# Side-chain swaps in a minibinder against TgtA5 cluster protein 2

The target is the bacterial TgtA5 cluster protein 2, or possibly one domain of it: MNKRLHLITTCTRRKAGSVEDTVFPGDASLDDAFDGWYRLIAQAARRPGRVLETGELYRGAHWLRARGIAARWPGIELWAMSAGLGLRHHTDPAVAYEATFHAMPFAPATVWGSLTARPPLAGRCASLAELMQRCPDDRFVIAGSPVYISAAEQDILAGVSALHDAATQLIIVTSQGYRGPLQPFLKRSRADMMATLKSNMTCLNIACAGALIDAMMQADARQAATI

The starting binder has 91 residues: MTEEELEKYTKLVSIAAYDQFNVNDKKDQEEVKKILRELIKAVFKSPPDEKKVKEAEKKLQALLKKILGEENASDLKPEMFRDFVKGALAE

Here is the predicted structure of the unmutated complex.
Amino acid sequence: MNKRLHLITTCTRRKAGSVEDTVFPGDASLDDAFDGWYRLIAQAARRPGRVLETGELYRGAHWLRARGIAARWPGIELWAMSAGLGLRHHTDPAVAYEATFHAMPFAPATVWGSLTARPPLAGRCASLAELMQRCPDDRFVIAGSPVYISAAEQDILAGVSALHDAATQLIIVTSQGYRGPLQPFLKRSRADMMATLKSNMTCLNIACAGALIDAMMQADARQAATI
Amino acid sequence: MTEEELEKYTKLVSIAAYDQFNVNDKKDQEEVKKILRELIKAVFKSPPDEKKVKEAEKKLQALLKKILGEENASDLKPEMFRDFVKGALAE
């Protein structure tokens, strides 16, 4: 099978390199803030040594676990949902930045919509809807906290209609705090799983996703052996 | 730890907590932030102030049960929050 599994998870605060003054502007209208943001990102991208691959940008523990999952199995594509850069394949260009949904003066869904409609940096794919439209036979595991799932909710819903069998192709791993139309796709993470998964709370979603992916890949291997 | 460091850590951990526990109401956010400040202060003493750590952890659990409801918070135990603070700062 040439089908891929897309592991999509969230950025981390800890980043390689210096943020410097690449901080999302907090005191402007939506359009002015994003125009300023695009300029800040472009300026950062022109400076020597500032651009690196997305997979090398994030240094937090949950991203390192995500890289471990992707390295463990063939056929996994690794993506980051970035509050500052939008959807990034791990090989896409990135720069260090400071932007978080709870620190921005706009609704997270509005921010995600702006970043995916007009990404600050070029990449393999601009949105989850576009990704699902381009890869309608692939499997998708999205692991993130409720704010990220809520921010991308409409993007994901738009992509679901392109999937040939969304009930088997899409799994969203998030905690008990998410409520919304994505509930049919959820696998809830719970704090009582932390000991079994050898995880803390901030890594719980990616640890759950890792266990699910391991089970899925093992099941694929068993099925391939019976053919 | 300095007052500047405490303010920085409190801001970072509070944002992580609002996200982790889906705390969207600003009044609830301020209450969570207040408890997290006391927890961080106690955790980062040398040695940690264990009495104040446990006190802040119990307060945080009680507040999150109020915010999320008992069912959604039923698996949260006070002793988890020190590790949450450390994990949030490591992200």

## The site

Binder helix 1 and the following loop lie against target His102, Pro146, Val147 and Gly177. Helix 4 meets target Met201 and Thr202, the loop before it reaches Arg179 and Arg190, and the binder's C-terminus sits by Arg13, Arg14 and His62.

All structures and binding effects here are computed predictions, not measurements. Each design is built from the running best and compared with it.

## Design 1: p.Asp75Asn, p.Ala88Asn, p.Glu91Ile

Binder Asp75, in a loop, lies against target Arg190 and hydrogen-bonds to the Ala191 backbone. Ala88, in helix 4, grazes target Arg13 and Thr202, and terminal Glu91 hydrogen-bonds to target Arg13, Arg14, Ala61 and His62.

If the binder takes on these swaps, its predicted engagement is severely impaired. No reliable pose emerges. Removing two acids from an arginine-rich site may be costly.

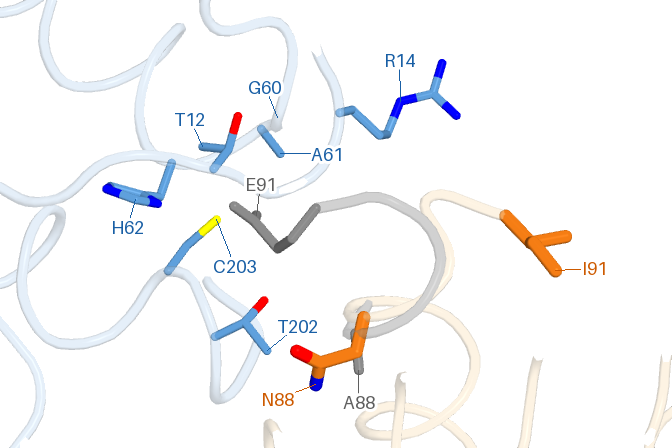
Swaps p.Glu91Ile and p.Ala88Asn, laid onto the earlier pose near target Arg14, His62 and Thr202, with old side chains gray, new ones orange and target residues blue. The close-ups each come from a single predicted structure, whose polar contacts are dashed; the text counts only contacts that most of the models share.

## Design 2: p.Asn72Lys, p.Leu89Glu

The binder's loop residue Asn72 hydrogen-bonds to target Arg179, and the Leu89 backbone to target Arg13.

This pair is likely a major setback. Its placement is uncertain, though lysine could repel Arg179, and losing leucine could loosen helix 4.

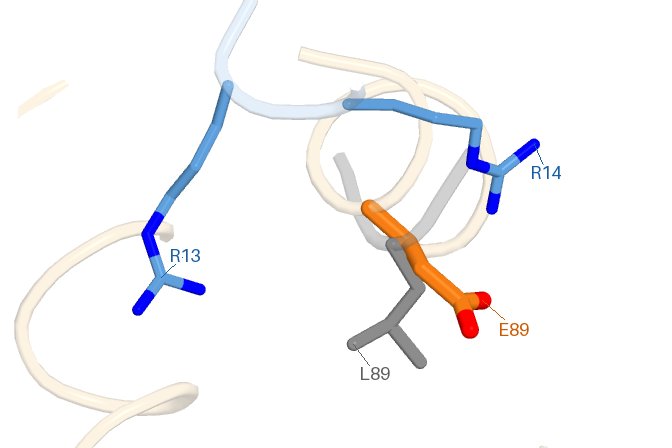
Swap p.Leu89Glu beside target Arg13 and Arg14.

## Design 3: p.Ile15Leu, p.Asp19Trp, p.Asp75Val

In binder helix 1, Ile15 brushes target Thr100 and His102, while Asp19 touches His102 and Val147 and hydrogen-bonds to Ser145. Asp75 adjoins target Arg190.

The predicted verdict is a badly impaired binder. Without a dependable pose, we can only suspect tryptophan's bulk or the loss of both aspartates.

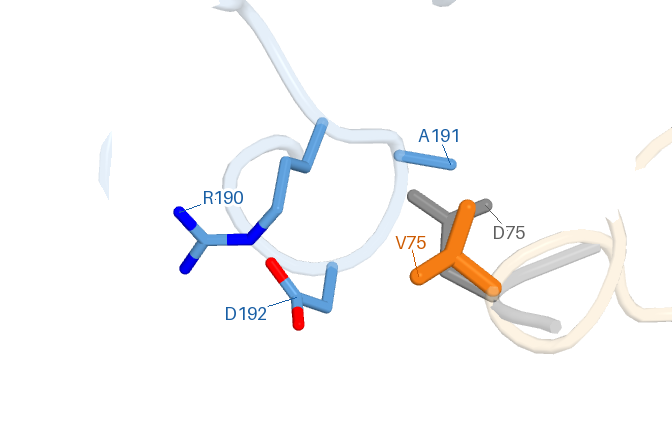
Swap p.Asp75Val, laid onto the earlier pose by target Arg190, Ala191 and Asp192.

## Design 4: p.Asn72Met, p.Ala88Gly

Binder Asn72 hydrogen-bonds to target Arg179, and Ala88 lightly touches target Thr202 and Arg13.

Predicted binding after these swaps is much weaker. Met72 rests on target Gln176, Gly177 and Arg179 without the hydrogen bond, and Gly88 grazes only Thr202. The lost bond may matter, as may glycine's tendency to destabilize helices.

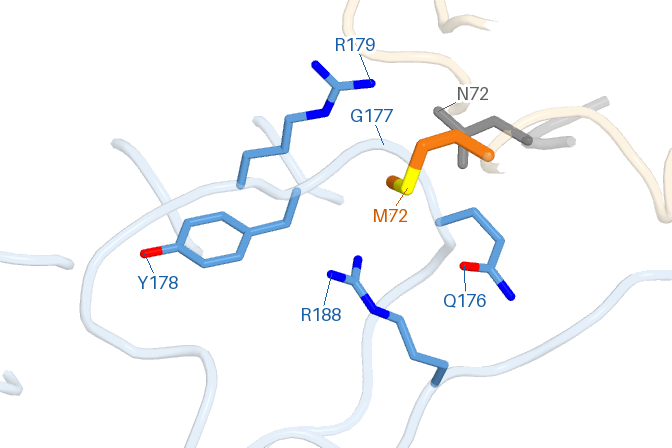
Swap p.Asn72Met near target Gln176, Gly177 and Arg179.

## Design 5: p.Asp19Lys, p.Ala90Phe, p.Glu91Gln

Binder Asp19 hydrogen-bonds to target Ser145. The backbones of Ala90 and Glu91 both bond to target Arg14.

This binder should bind far less avidly than the running best. It finds no convincing pose, perhaps because its more positive charge suits the site poorly.

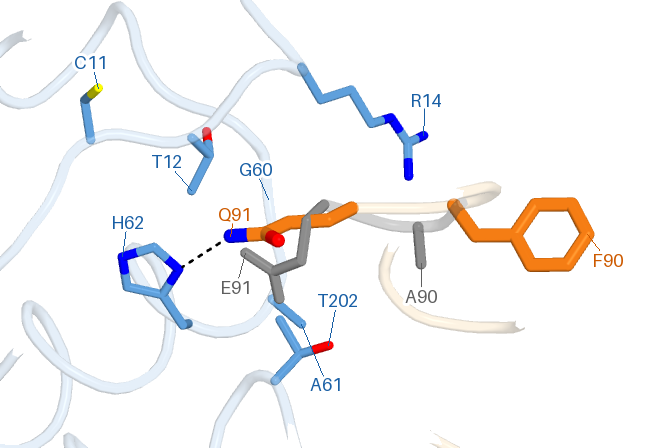
Swaps p.Glu91Gln and p.Ala90Phe near target Arg14, Ala61 and His62.

## Design 6: p.Ile15Tyr, p.Ala90Glu

Binder Ile15 scarcely reaches target His102, and Ala90 holds target Arg14 through its backbone.

For predicted binding, the pair is beneficial and becomes the running best. Tyr15 packs against His102, and Glu90 adds a salt bridge to Arg14, although Glu91 lets go of target Gly60 and the Ala61 backbone. The larger ring, the complementary charge or both could explain the gain.

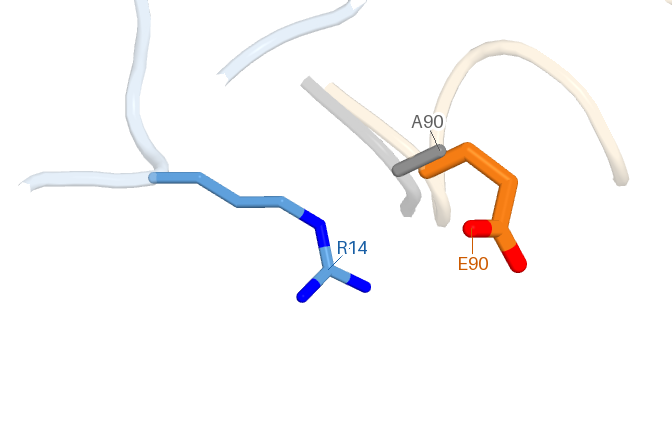
Swap p.Ala90Glu beside target Arg14.

## Design 7: p.Phe21Met, p.Phe84Glu

Binder Phe21 in helix 1 and Phe84 in helix 4 both press on target Met201, and Phe84 also meets Thr202.

With these swaps, engagement will likely be greatly impaired. Met21 hardly reaches Met201, Glu84 hydrogen-bonds to its backbone, and the pose shifts, parting binder Tyr18 from target His102. A polar bond probably cannot replace aromatic packing around methionine.

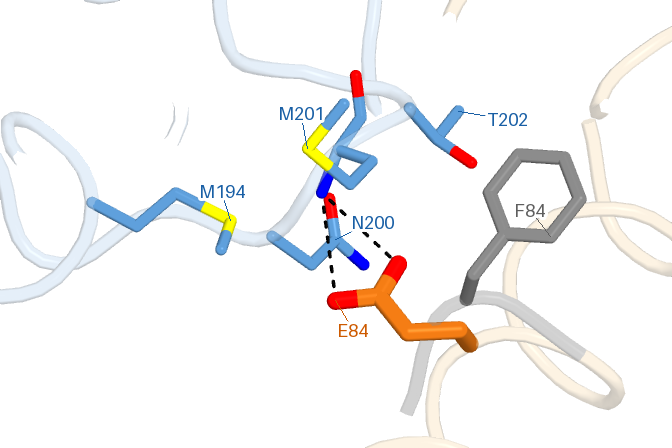
Swap p.Phe84Glu near target Asn200, Met201 and Thr202.

## Design 8: p.Phe21Lys, p.Glu91Tyr

Binder Phe21 rests on target Met201. Glu91 now hydrogen-bonds to target His62 and touches Thr202, besides pairing with the Arg13 and Arg14 backbone.

These swaps are likely a large setback. Lys21 only skims Met201, binder Gln20 leaves it, and Tyr91 keeps just the backbone pairing. Two anchors appear to loosen together.

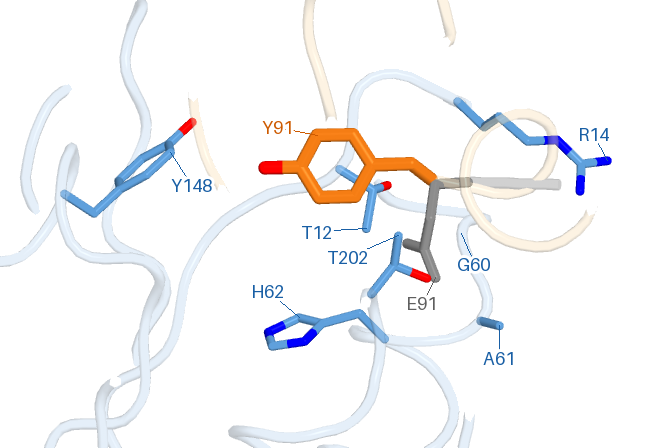
Swap p.Glu91Tyr near target Arg14, His62 and Thr202.

## Design 9: p.Asp75Phe, p.Gly87Leu

Binder Asp75 sits against target Arg190 and Ala191. Gly87, in helix 4, just reaches target Asn200 and Thr202.

The computed verdict is a severely impaired binder, with no trustworthy pose. Leucine may crowd the space beside Gly87, or the lost acid may be responsible.

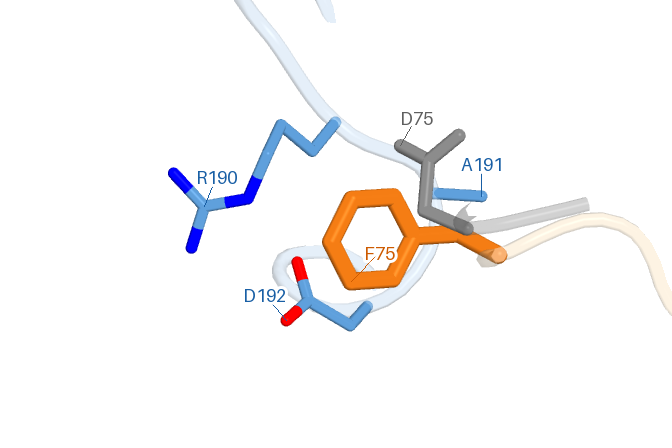
Swap p.Asp75Phe by target Arg190, Ala191 and Asp192.

## Design 10: p.Tyr18Thr, p.Phe84Tyr, p.Glu91Asn

Binder Tyr18 lies on target His102, Phe84 on Met201 and Thr202, and Glu91 bonds to His62.

Modelled binding after these swaps is far weaker. Thr18 makes only glancing contact and Tyr84 loses Thr202, while Asn91 keeps the backbone bonds but lacks the charge. Thinner packing is one plausible cause.

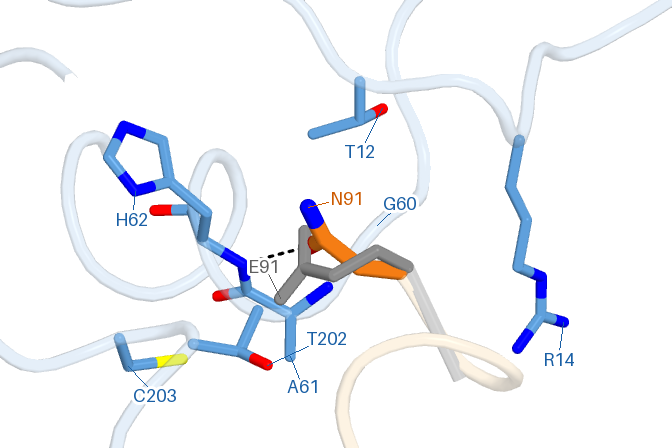
Swap p.Glu91Asn near target Thr12, Arg14, Ala61 and His62.

## Design 11: p.Tyr15Met, p.Phe84Val, p.Glu90Leu

Binder Tyr15 contacts target His102, Phe84 spans Met201 and Thr202, and Glu90 pairs with Arg14.

This variant should bind much less avidly than the running best. Met15 merely brushes His102, Val84 misses Thr202, and Leu90 cannot form the salt bridge. Binder Met80 also leaves target Met201. Any of these losses could contribute.

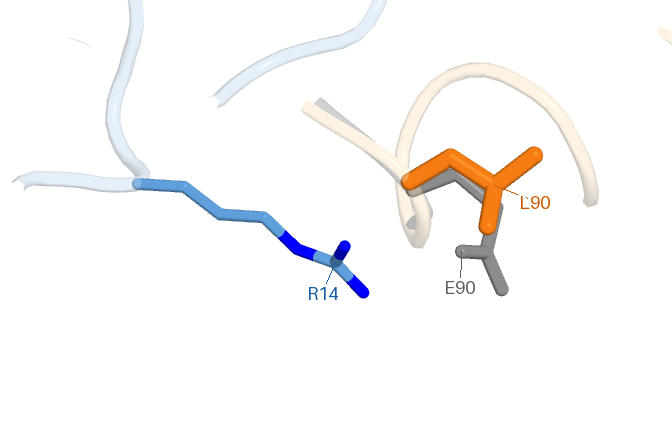
Swap p.Glu90Leu beside target Arg14.

## Design 12: p.Tyr15Ser, p.Asp19Thr, p.Asn22Tyr

Binder Tyr15 packs against target His102, to which Asp19 now hydrogen-bonds. Asn22, just past helix 1, touches target Pro146 and bonds to the Gly177 backbone.

For predicted binding, the trio is strongly detrimental. Thr19 keeps its bond, and Tyr22 trades Gly177 for target Val147 and Ser150. However, Ser15 hardly touches His102, and binder Gln20 loses target Ser175 and Met201. These losses may outweigh the new contacts.

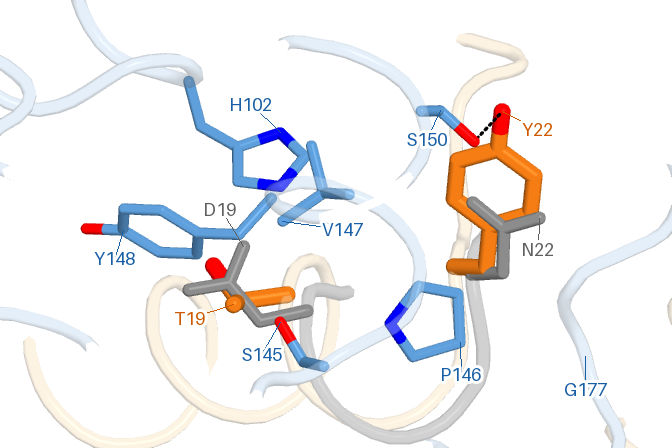
Swaps p.Asp19Thr and p.Asn22Tyr near target His102, Pro146, Val147 and Ser150.

## Design 13: p.Leu12Ile, p.Asn22Phe, p.Ser74Glu

Binder Leu12, in helix 1, touches target Arg13, and Asn22 meets Pro146 and Gly177. The binder's loop residue Ser74 has no steady partner.

If the binder takes on these swaps, its engagement will likely be enhanced, and this becomes the running best. Ile12 stays on Arg13, Phe22 spreads across target Pro146, Val147, Ser150, Gly177 and Tyr178, and Glu74 forms a salt bridge with target Arg190. Covering that largely nonpolar patch may help, though the ring's contribution is not isolated.

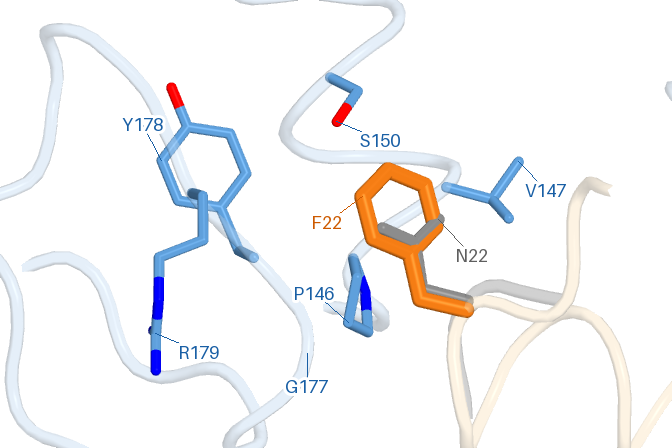
Swap p.Asn22Phe among target Pro146, Val147, Ser150, Gly177 and Tyr178.

## Design 14: p.Phe22Ser, p.Asp75Tyr, p.Phe84Tyr

Binder Phe22 covers the target's Pro146 patch, Asp75 now forms a salt bridge with target Arg190, and Phe84 meets Met201 and Thr202.

This combination is likely a setback. Tyr84 preserves its contacts, but Ser22 reaches only target Gly177, and neither Tyr75 nor Glu74 forms a salt bridge with Arg190. Reduced packing and charge pairing probably account for the decline.

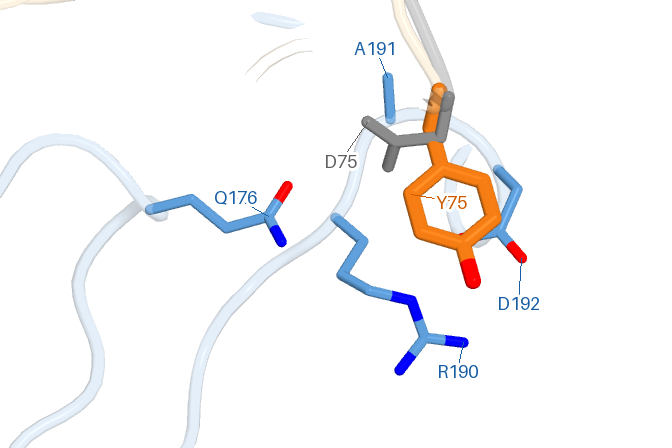
Swap p.Asp75Tyr by target Arg190, Ala191 and Asp192.

## Design 15: p.Asn24Gln, p.Glu57Gln, p.Leu64Ile

Binder Asn24 lies in a loop, and Glu57 and Leu64 in helix 3. None steadily touches the target.

The predicted verdict is an improved binder, which becomes the running best. The new residues make no lasting target contact either, and binder Glu91 slips off target Gly60. The contacts do not explain this gain.

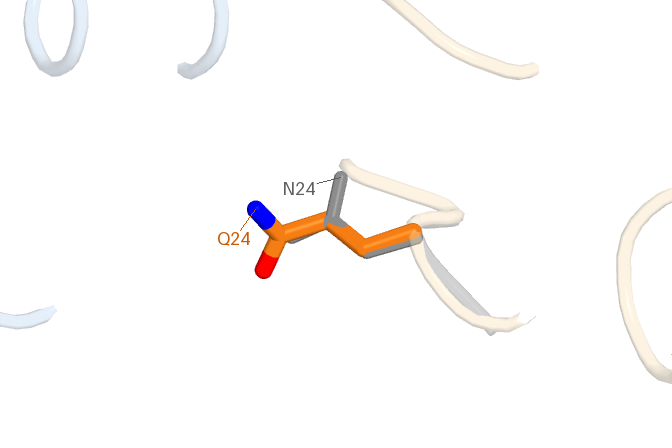
Swap p.Asn24Gln, with no target residue close enough to be drawn.

## Design 16: p.Tyr15Glu, p.Asp75Ser, p.Ala88Arg

Binder Tyr15 rests on target His102, Asp75 pairs with Arg190, and Ala88 grazes Arg13 and Thr202.

Predicted binding after these swaps is much weaker. Glu15 stays on His102, but Ser75 loses Arg190, and Arg88 contacts Thr202 while binder Phe84 leaves it. The missing salt bridge and a new positive charge near target arginines are plausible causes.

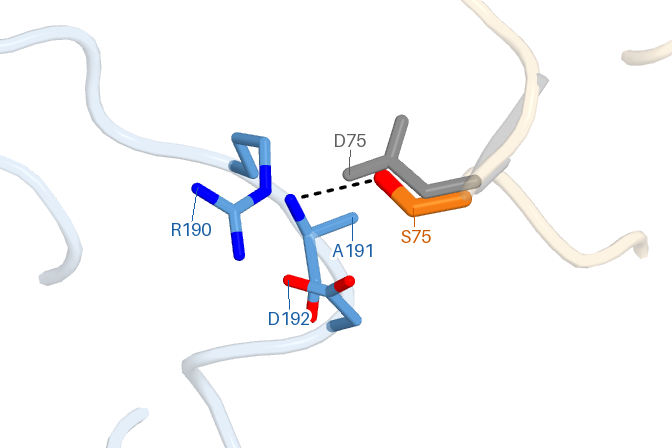
Swap p.Asp75Ser by target Arg190, Ala191 and Asp192.

## The overall best

Design 15 carries the swaps of designs 6, 13 and 15. It has a confidently modelled interface and is predicted to bind far better than the start: MTEEELEKYTKIVSYAAYDQFFVQDKKDQEEVKKILRELIKAVFKSPPDEKKVKEAQKKLQALIKKILGEENAEDLKPEMFRDFVKGALEE

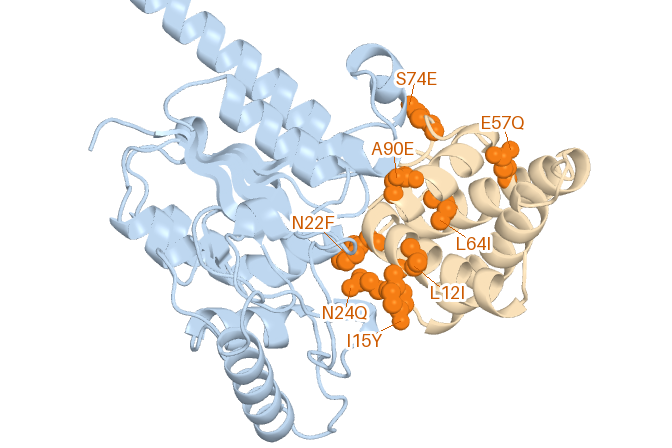
The final complex, with the target pale blue, the binder pale orange and side chains that differ from the start as orange spheres.

## What this target wants

Because swaps always come in groups, preferences at single positions are inferences. The predictions favor aromatic binder side chains: Tyr15 and Tyr18 against target His102, Phe22 over the Pro146 patch, and Phe21 and Phe84, alongside Met80, around target Met201.

They also favor binder acids: Asp19 at target His102, Asp75 at Arg190, Glu90 at Arg14 and Glu91 at His62. Glu74 is less certain, since its salt bridge does not persist in the final model.

The models argue against shrinking those aromatics, removing those acids, adding positive charge at the interface, or enlarging binder Gly87 and Ala88 beside target Thr202.